# Shaping a nanobody against the bacterial protein A2X58_05315

How does a binder grip a surface made mostly of hydrocarbon? This site on A2X58_05315, a putative bacterial regulatory protein, combines strands and helices rich in valine, leucine and methionine, with a few acidic residues among them. A binder has to fit the greasy side chains while accommodating both charge and exposed backbone.

The structures here are computed, as are the outcomes, so read every effect on binding as a prediction rather than a measurement.

Target sequence: MLNNIVNIGYGNMVMAAKVVAVLSPDSAPMRRLKDEAKERKMLIDATQGRKTRAIIITDSDHIILSAVQVETLMQRFSSREDE

Starting nanobody, 126 residues: QVQLVESGGGLVQAGGSLRLSCAASGRIFSRYNMGWFRQAQGKEREFVATIIRIVGIPYYTNSVKGRFTISRDDATNTVYLQMNSLKPEDTAIYYCAAGRLVIKSPDGLMLIPDYWGQGTQVTVSS

The predicted pose of the binder on its target:
């Protein structure tokens, strides 16, 4: 079972079933992805001004920036119970 | 019921090329991130490449970066692995895989496959 909702920092949550990728922000393709999403108004910044530590991609093409480390998010997505 | 079907394996000399194909059902192809794993005799199955479904961004294990290219064709629900400059160390059974979630950290990559193909043998002779 996947968790229905996953905490991505600062009281923000995502529906686990809508997430298709959780990626490190440390590359030129990721910077370009962020810039393109911002231009299309598809960027959601959940960092509260802190350093981005993960980029979350949804099945609706939204790009969510999180200050939670990818390894921590991995644990939260992997702690699953489904009916 | 068969959900992932690989083809294109075979015997090739070092320095040669092969293209692997994986045909997927439309349900899997449209919902899952596709990827390739391989398993050499006596070793654990290891990640080779994946392509993120929605954005088309590929990731590779370090030993194949620059030599292998993963791509997808939406019209045929097929993912490909173009393998160039093959080395004897690339000899393995190559498995197509599909998983809902890809997680990439600075130190590693996780694709948890929900579906596996049957595998296709790639043998690179010196």
């Amino acid at each position: 079972m996947l968790n229905n909702i996953v905490n991505i920092g600062y009281g923000n949550m995502v529906m686990a079933a809508k997430v298709v990728a959780v990626l490190s922000p440390d590359s030129a393709p990721m910077r370009r992805l962020k810039d393109e999403a911002k231009e299309r108004k598809m960027l959601i910044d959940a960092t509260q001004g802190r350093k981005t530590r993960a980029i979350i991609i949804t099945d609706s093409d939204h790009i969510i920036l999180s200050a939670v480390q990818v390894e921590t998010l991995m644990q939260r997505f992997s702690s699953r119970e489904d009916e | 019921q068969v959900q992932l079907v690989e083809s294109g394996g075979g015997l090739v000399q070092a320095g040669g090329s092969l293209r692997l194909s994986c045909a997927a059902s439309g349900r899997i192809f449209s919902r899952y991130n596709m990827g390739w794993f391989r398993q050499a005799q006596g070793k654990e199955r290891e990640f080779v490449a994946t392509i993120i479904r929605i954005v088309g961004i590929p990731y590779y294990t370090n030993s194949v970066k620059g030599r292998f290219t993963i791509s997808r064709d939406d019209a045929t629900n097929t993912v490909y692995l173009q393998m160039n400059s093959l080395k004897p160390e690339d000899t393995a059974i190559y498995y197509c895989a599909a998983g809902r979630l890809v997680i990439k950290s600075p130190d590693g990559l996780m694709l948890i496959p929900d579906y596996w193909g049957q595998g296709t043998q790639v043998t690179v002779s010196s």

Numbering runs sequentially along each chain and follows no antibody scheme. Every edit is in the binder, and each design is compared with the working design, the best so far.

## Design 1: I to V at position 52, K to A at 104, G to N at 108

If the binder carried these edits, would its binding get stronger?

Prediction: No, it would weaken instead.

At the start, CDR2 residue I52 rests against target A21. In CDR3, K104 forms backbone hydrogen bonds with target V22 and S24, while G108 has no consistent partner. The edited binder has no reliable placement on the target, so no single edit can be blamed. The starting design stays.

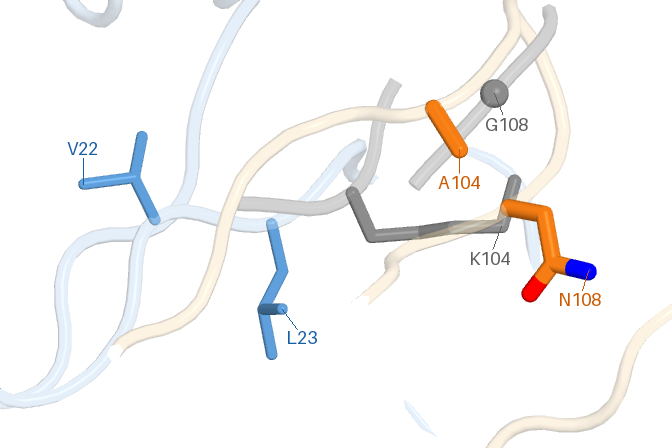
K to A at 104 and G to N at 108 are laid onto the earlier pose near target V22 and L23, with old side chains gray, new ones orange and target residues blue. The close-ups each come from a single predicted structure, whose polar contacts are dashed; the text follows the consensus of the predictions, so the two can differ.

## Design 2: N to S at position 33, Y to F at 59, L to R at 101

Could these edits give the binder a tighter hold?

Prediction: No, a looser hold.

N33 in CDR1 hydrogen-bonds to the backbone of target V20, Y59 in CDR2 lies against target L23, and L101 in CDR3 nestles among target V19, V20, A21 and F77. After the edits, the binder's position is uncertain. Putting a charge in that greasy patch is a plausible cause, though untested alone. None is kept.

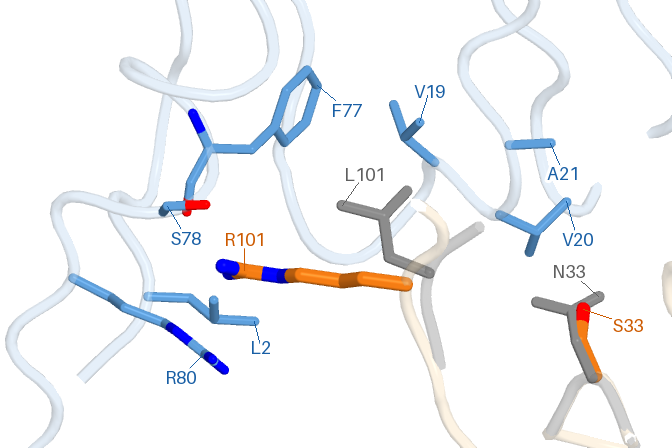
L to R at 101 and N to S at 33 are laid onto the earlier pose, with target residues including V19, V20, A21 and F77.

## Design 3: R to E at position 31, K to A at 104, M to R at 110

Could you say whether this combination favors binding?

Prediction: Yes, it is favorable.

Position 31 in CDR1 has no lasting contact before or after. A104 keeps the bonds to target V22 and S24, which need only backbone atoms. In CDR3, R110 merely grazes target M74, where methionine packed. Binder R53 gains contact with target V20, while L101 loses V20 and I103 loses target V22. These shifts do not clearly explain the gain, but all three edits enter the working design.

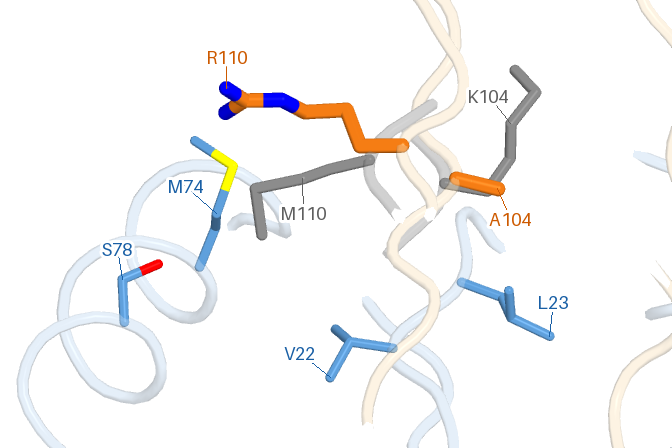
K to A at 104 and M to R at 110 appear with target V22, L23, M74 and S78.

## Design 4: I to V at position 52, P to I at 113

Would this pair be a gain or a loss for binding?

Prediction: A gain.

I52 packs against target A21 and L23, whereas the shorter valine only brushes these and V20. Position 113 in CDR3 has no stable contact either way, but binder I103 recovers target V22. The loops may settle better, though neither edit can claim the credit. Both carry forward.

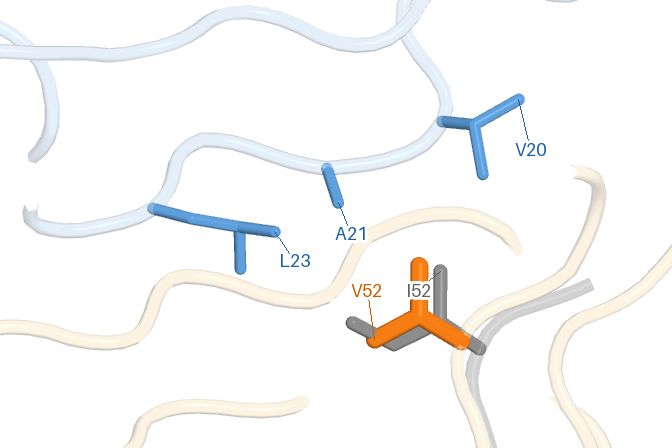
I to V at 52 is shown beside target V20, A21 and L23.

## Design 5: R to M at position 53, V to L at 102

If you tried these edits, what outcome would you anticipate?

Prediction: A large decline.

R53 in CDR2 leans on target V20, and methionine loses that contact. In CDR3, L102 retains valine's backbone bonds to target V20 and V22. Binder L101 and I103 gain packing, but I54, S105 and R110 lose theirs on target I57, E71 and M74, respectively. Valine suits a strand better than leucine does, so either edit could be responsible. Both are dropped.

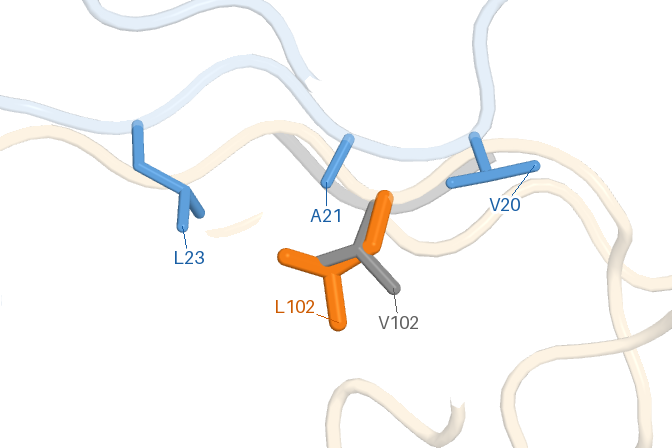
V to L at 102 is shown with target V20, A21 and L23.

## Design 6: Y to W at position 59

Is this variant predicted to bind more strongly?

Prediction: No, it appears to bind much more weakly.

Both rings lie against target L23, and binder S105 loses its packing on target E71. That hardly explains so large a drop, although the bulkier tryptophan may fit awkwardly. Tyrosine stays.

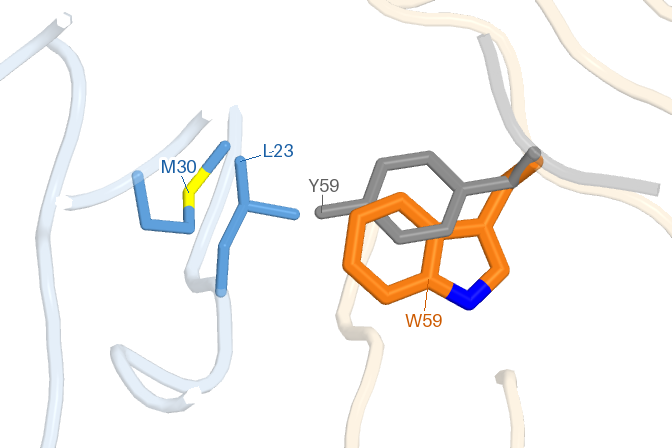
Y to W at 59 appears near target L23 and M30.

## Design 7: D to Y at position 107

If the binder carried this tyrosine, would its binding get stronger?

Prediction: No, binding would stay about the same.

D107 in CDR3 sits near target E71, one negative charge beside another. Tyrosine removes that pairing and packs against E71. The repulsion may have cost little, perhaps because water screens it. The working design keeps aspartate.

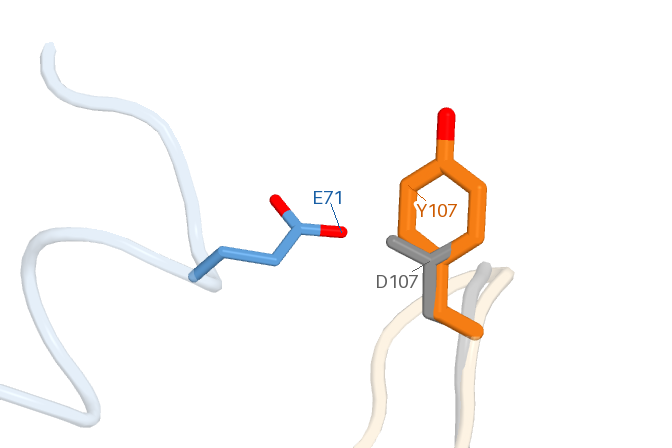
D to Y at 107 is shown next to target E71.

## Design 8: N to E at position 33, Y to R at 59, L to R at 101

Could this trio give the binder a tighter hold?

Prediction: No, a far looser hold.

The working design uses these positions to bond to target V20 and pack against target L23, V19, A21 and F77. With three charges there, no dependable pose emerges. Glutamate cannot donate a hydrogen bond as asparagine does, and burying arginine is costly, so several causes are possible. All are discarded.

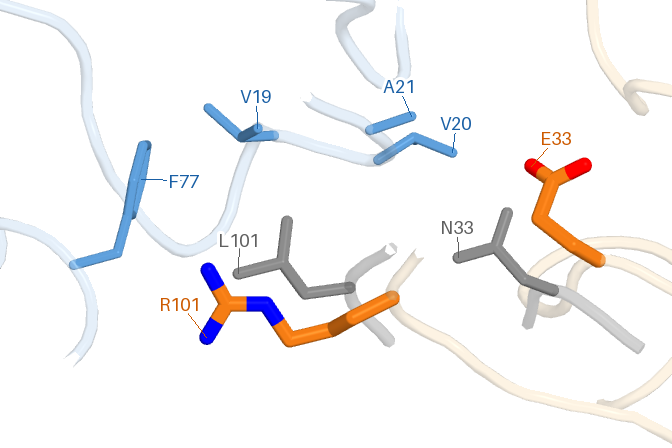
L to R at 101 and N to E at 33 appear with target V19, V20, A21 and F77.

## Design 9: L to V at position 101, A to F at 104, D to H at 107

Would you call these edits favorable for binding?

Prediction: No, strongly unfavorable.

Leucine packs against target V19, A21 and F77, but valine only skims V19, V20 and A21. F104 preserves the backbone bonds to target V22 and S24, and H107 trades like-charge proximity for packing on target E71. The shorter reach at 101 is a likely contributor, though not isolated. The working design stands.

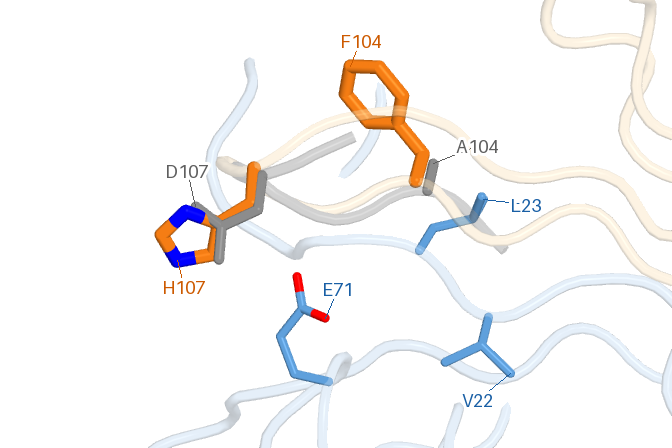
A to F at 104 and D to H at 107 are shown with target V22, L23 and E71.

## Design 10: R to L at position 110

Would leucine here be a gain or a loss for binding?

Prediction: A large loss.

In the working design, R110 now packs against target M74 and hydrogen-bonds to target S78. Leucine keeps only the packing. Binder I103 gains target F77, while S105 loses its packing on target E71. Arginine probably suits this helix because it offers both a greasy stem and a polar tip, and it is retained.

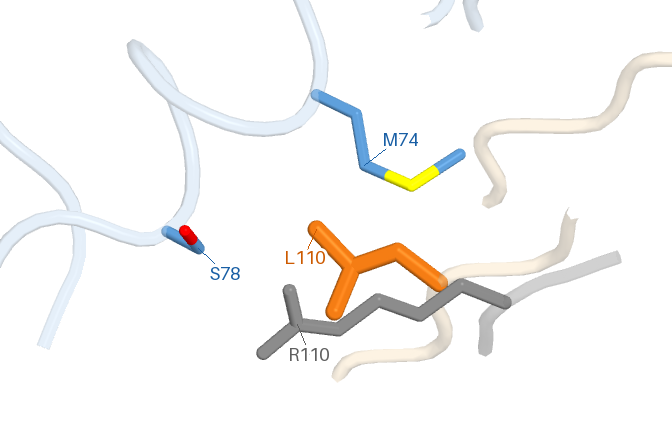
R to L at 110 appears beside target M74 and S78.

## Design 11: V to G at position 55, L to F at 101

What would you anticipate from this pair?

Prediction: A steep decline.

V55 in CDR2 fits against target L33 and I57, and L101 against target V19, A21 and F77. The variant cannot be placed with confidence. Glycine removes a hydrophobic side chain and phenylalanine may crowd its patch, but their effects cannot be separated. Neither is kept.

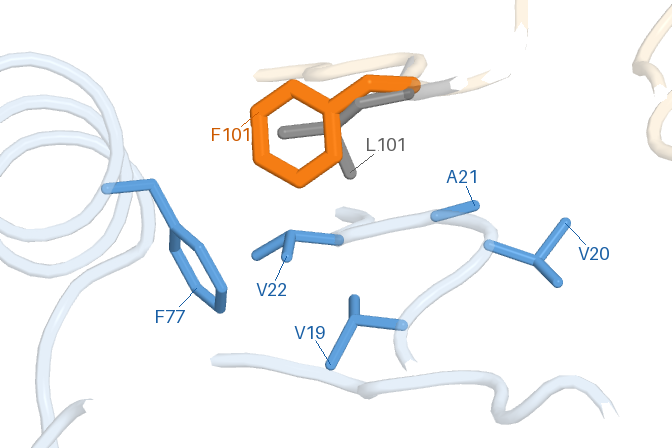
L to F at 101 is shown among target V19, V20, A21, V22 and F77.

## Design 12: R to I at position 100

Is this variant predicted to bind more strongly?

Prediction: No, it appears to bind more weakly.

Either side chain at this CDR3 position makes only glancing contact with target V19 and V20. The contacts leave the loss unexplained, and arginine stays.

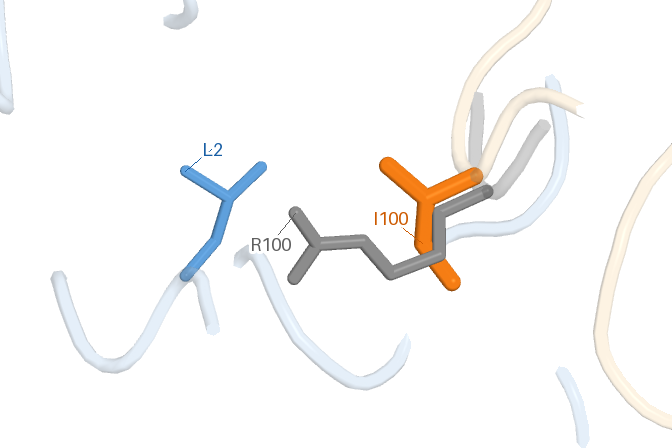
R to I at 100 appears with target L2.

## Design 13: G to N at position 108

If the binder carried this asparagine, would its binding get stronger?

Prediction: Yes, it would get stronger.

Glycine has no regular partner, whereas asparagine packs against target M74. The extra coverage of the helix plausibly helps, even though binder S105 loses its packing on target E71. The edit joins the working design. All three edits of design 1 are now present, which suggests their effects depend on the surrounding sequence.

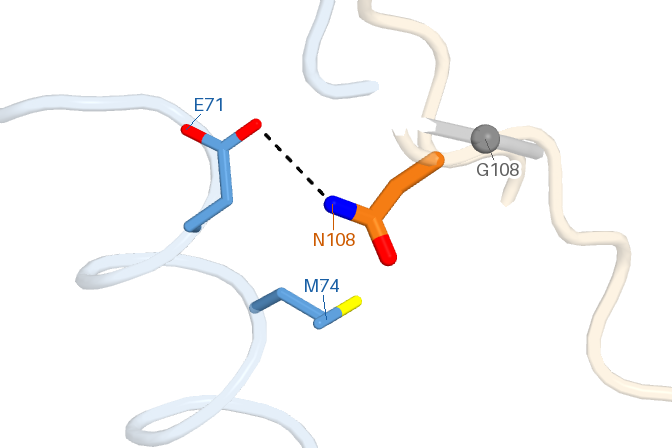
G to N at 108 is shown near target E71 and M74.

## Design 14: R to N at position 53, I to V at 54

Could these edits give the binder a tighter hold?

Prediction: No, a looser hold.

R53 packs against target V20, while asparagine only grazes target V20 and I57. Valine at 54 keeps isoleucine's contacts with target I57 and D61 but loses D59. Binder L101 picks up target V20, yet the two shorter side chains seem to leave CDR2 less snug. Both are set aside.

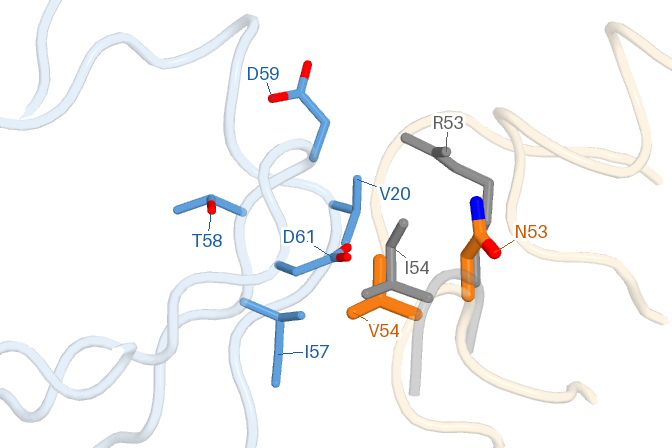
I to V at 54 and R to N at 53 appear with target V20, I57, T58, D59 and D61.

## Design 15: G to I at position 99

Could you say whether this edit favors binding?

Prediction: Yes, it is favorable.

Neither residue holds a contact with the target, but nearby binder L101 gains packing on target V20. Replacing a flexible glycine may brace the base of CDR3, an indirect benefit. The working design takes the isoleucine.

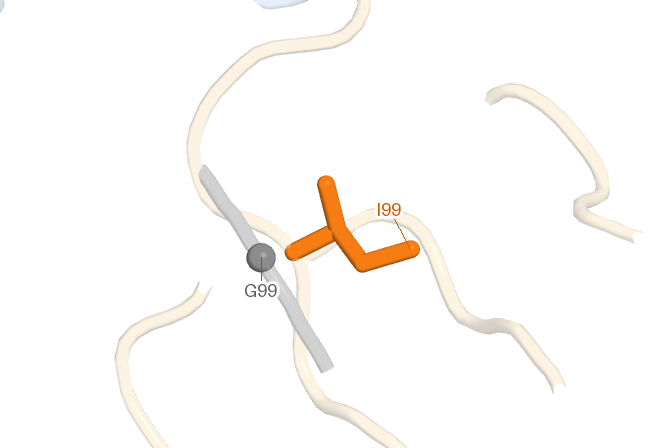
G to I at 99 is shown, with no target residue close enough to draw.

## Design 16: E to R at position 31, V to I at 52

Would these two reversions be a gain or a loss?

Prediction: Neither one.

Position 31 still lacks a steady partner, and I52 turns light contact into packing on target A21 and L23. Binder R53 exchanges its packing on target V20 for a hydrogen bond to the backbone of target D59. These positions appear tolerant, unless the two effects cancel. E31 and V52 remain.

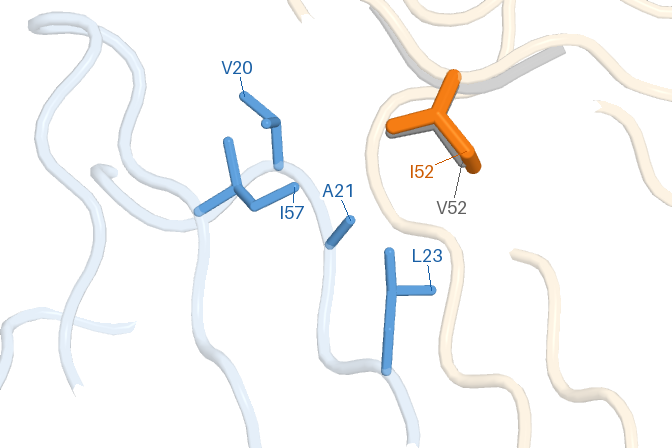
V to I at 52 appears with target V20, A21, L23 and I57.

## Design 17: S to G at position 105

If you tried glycine here, what would you anticipate?

Prediction: Essentially no change.

S105 in CDR3 packs against target V70 and hydrogen-bonds to target E71. Glycine only brushes target S24 and V70, and binder L101 loses target V20. Serine's bond may be worth little because water can replace it. The edit is not adopted.

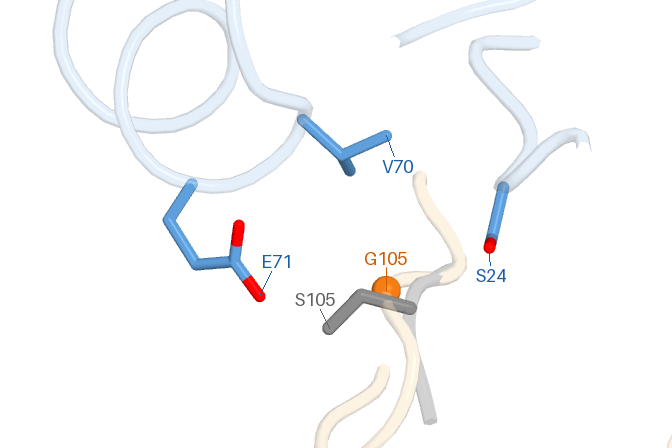
S to G at 105 is shown with target S24, V70 and E71.

## What this target wants from a binder

The best overall is design 15, predicted to bind far better than the start, with a confidently modeled interface. It carries R to E at 31, I to V at 52, G to I at 99, K to A at 104, G to N at 108, M to R at 110 and P to I at 113.

Final sequence: QVQLVESGGGLVQAGGSLRLSCAASGRIFSEYNMGWFRQAQGKEREFVATIVRIVGIPYYTNSVKGRFTISRDDATNTVYLQMNSLKPEDTAIYYCAAIRLVIASPDNLRLIIDYWGQGTQVTVSS

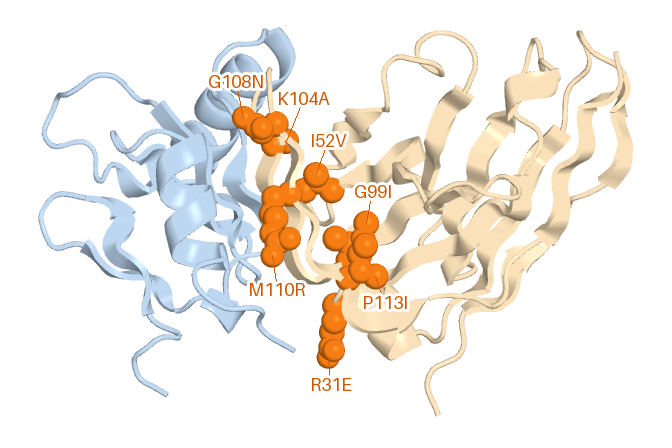
The final complex shows the target in pale blue and the binder in pale orange, with side chains that differ from the start as orange spheres.

The predictions favor a CDR3 that pairs with the target's strand, through backbone bonds from binder V102 and A104 to target V20, V22 and S24. Binder N33 adds a bond to the V20 backbone. Around this pairing, they favor medium-sized hydrophobic side chains: L101 on target V19, V20 and F77, and I103 on target V22, M74 and F77.

In CDR2, binder V55 meets target L33 and I57, binder I57 meets target M30, and Y59 covers target L23. The longer side chains of binder R53 and I54 reach target V20 and the D59 and D61 pair, respectively.

Along the target's helix, the models prefer residues that can pack while remaining polar, with N108 on target M74 and R110 spanning target M74 and S78. Behind the interface, they prefer isoleucine to glycine at 99. The edits tried at 105 and 107, opposite target E71, matter little on their own.

The clearest things to avoid are tryptophan at 59, leucine at 110 and isoleucine at 100, each predicted to weaken binding by itself. Every design that replaces N33, R53, V55 or L101 also fares worse, though always alongside other edits. Even on this greasy site, the predictions favor fit and well-placed hydrogen bonds over simply adding hydrophobic bulk.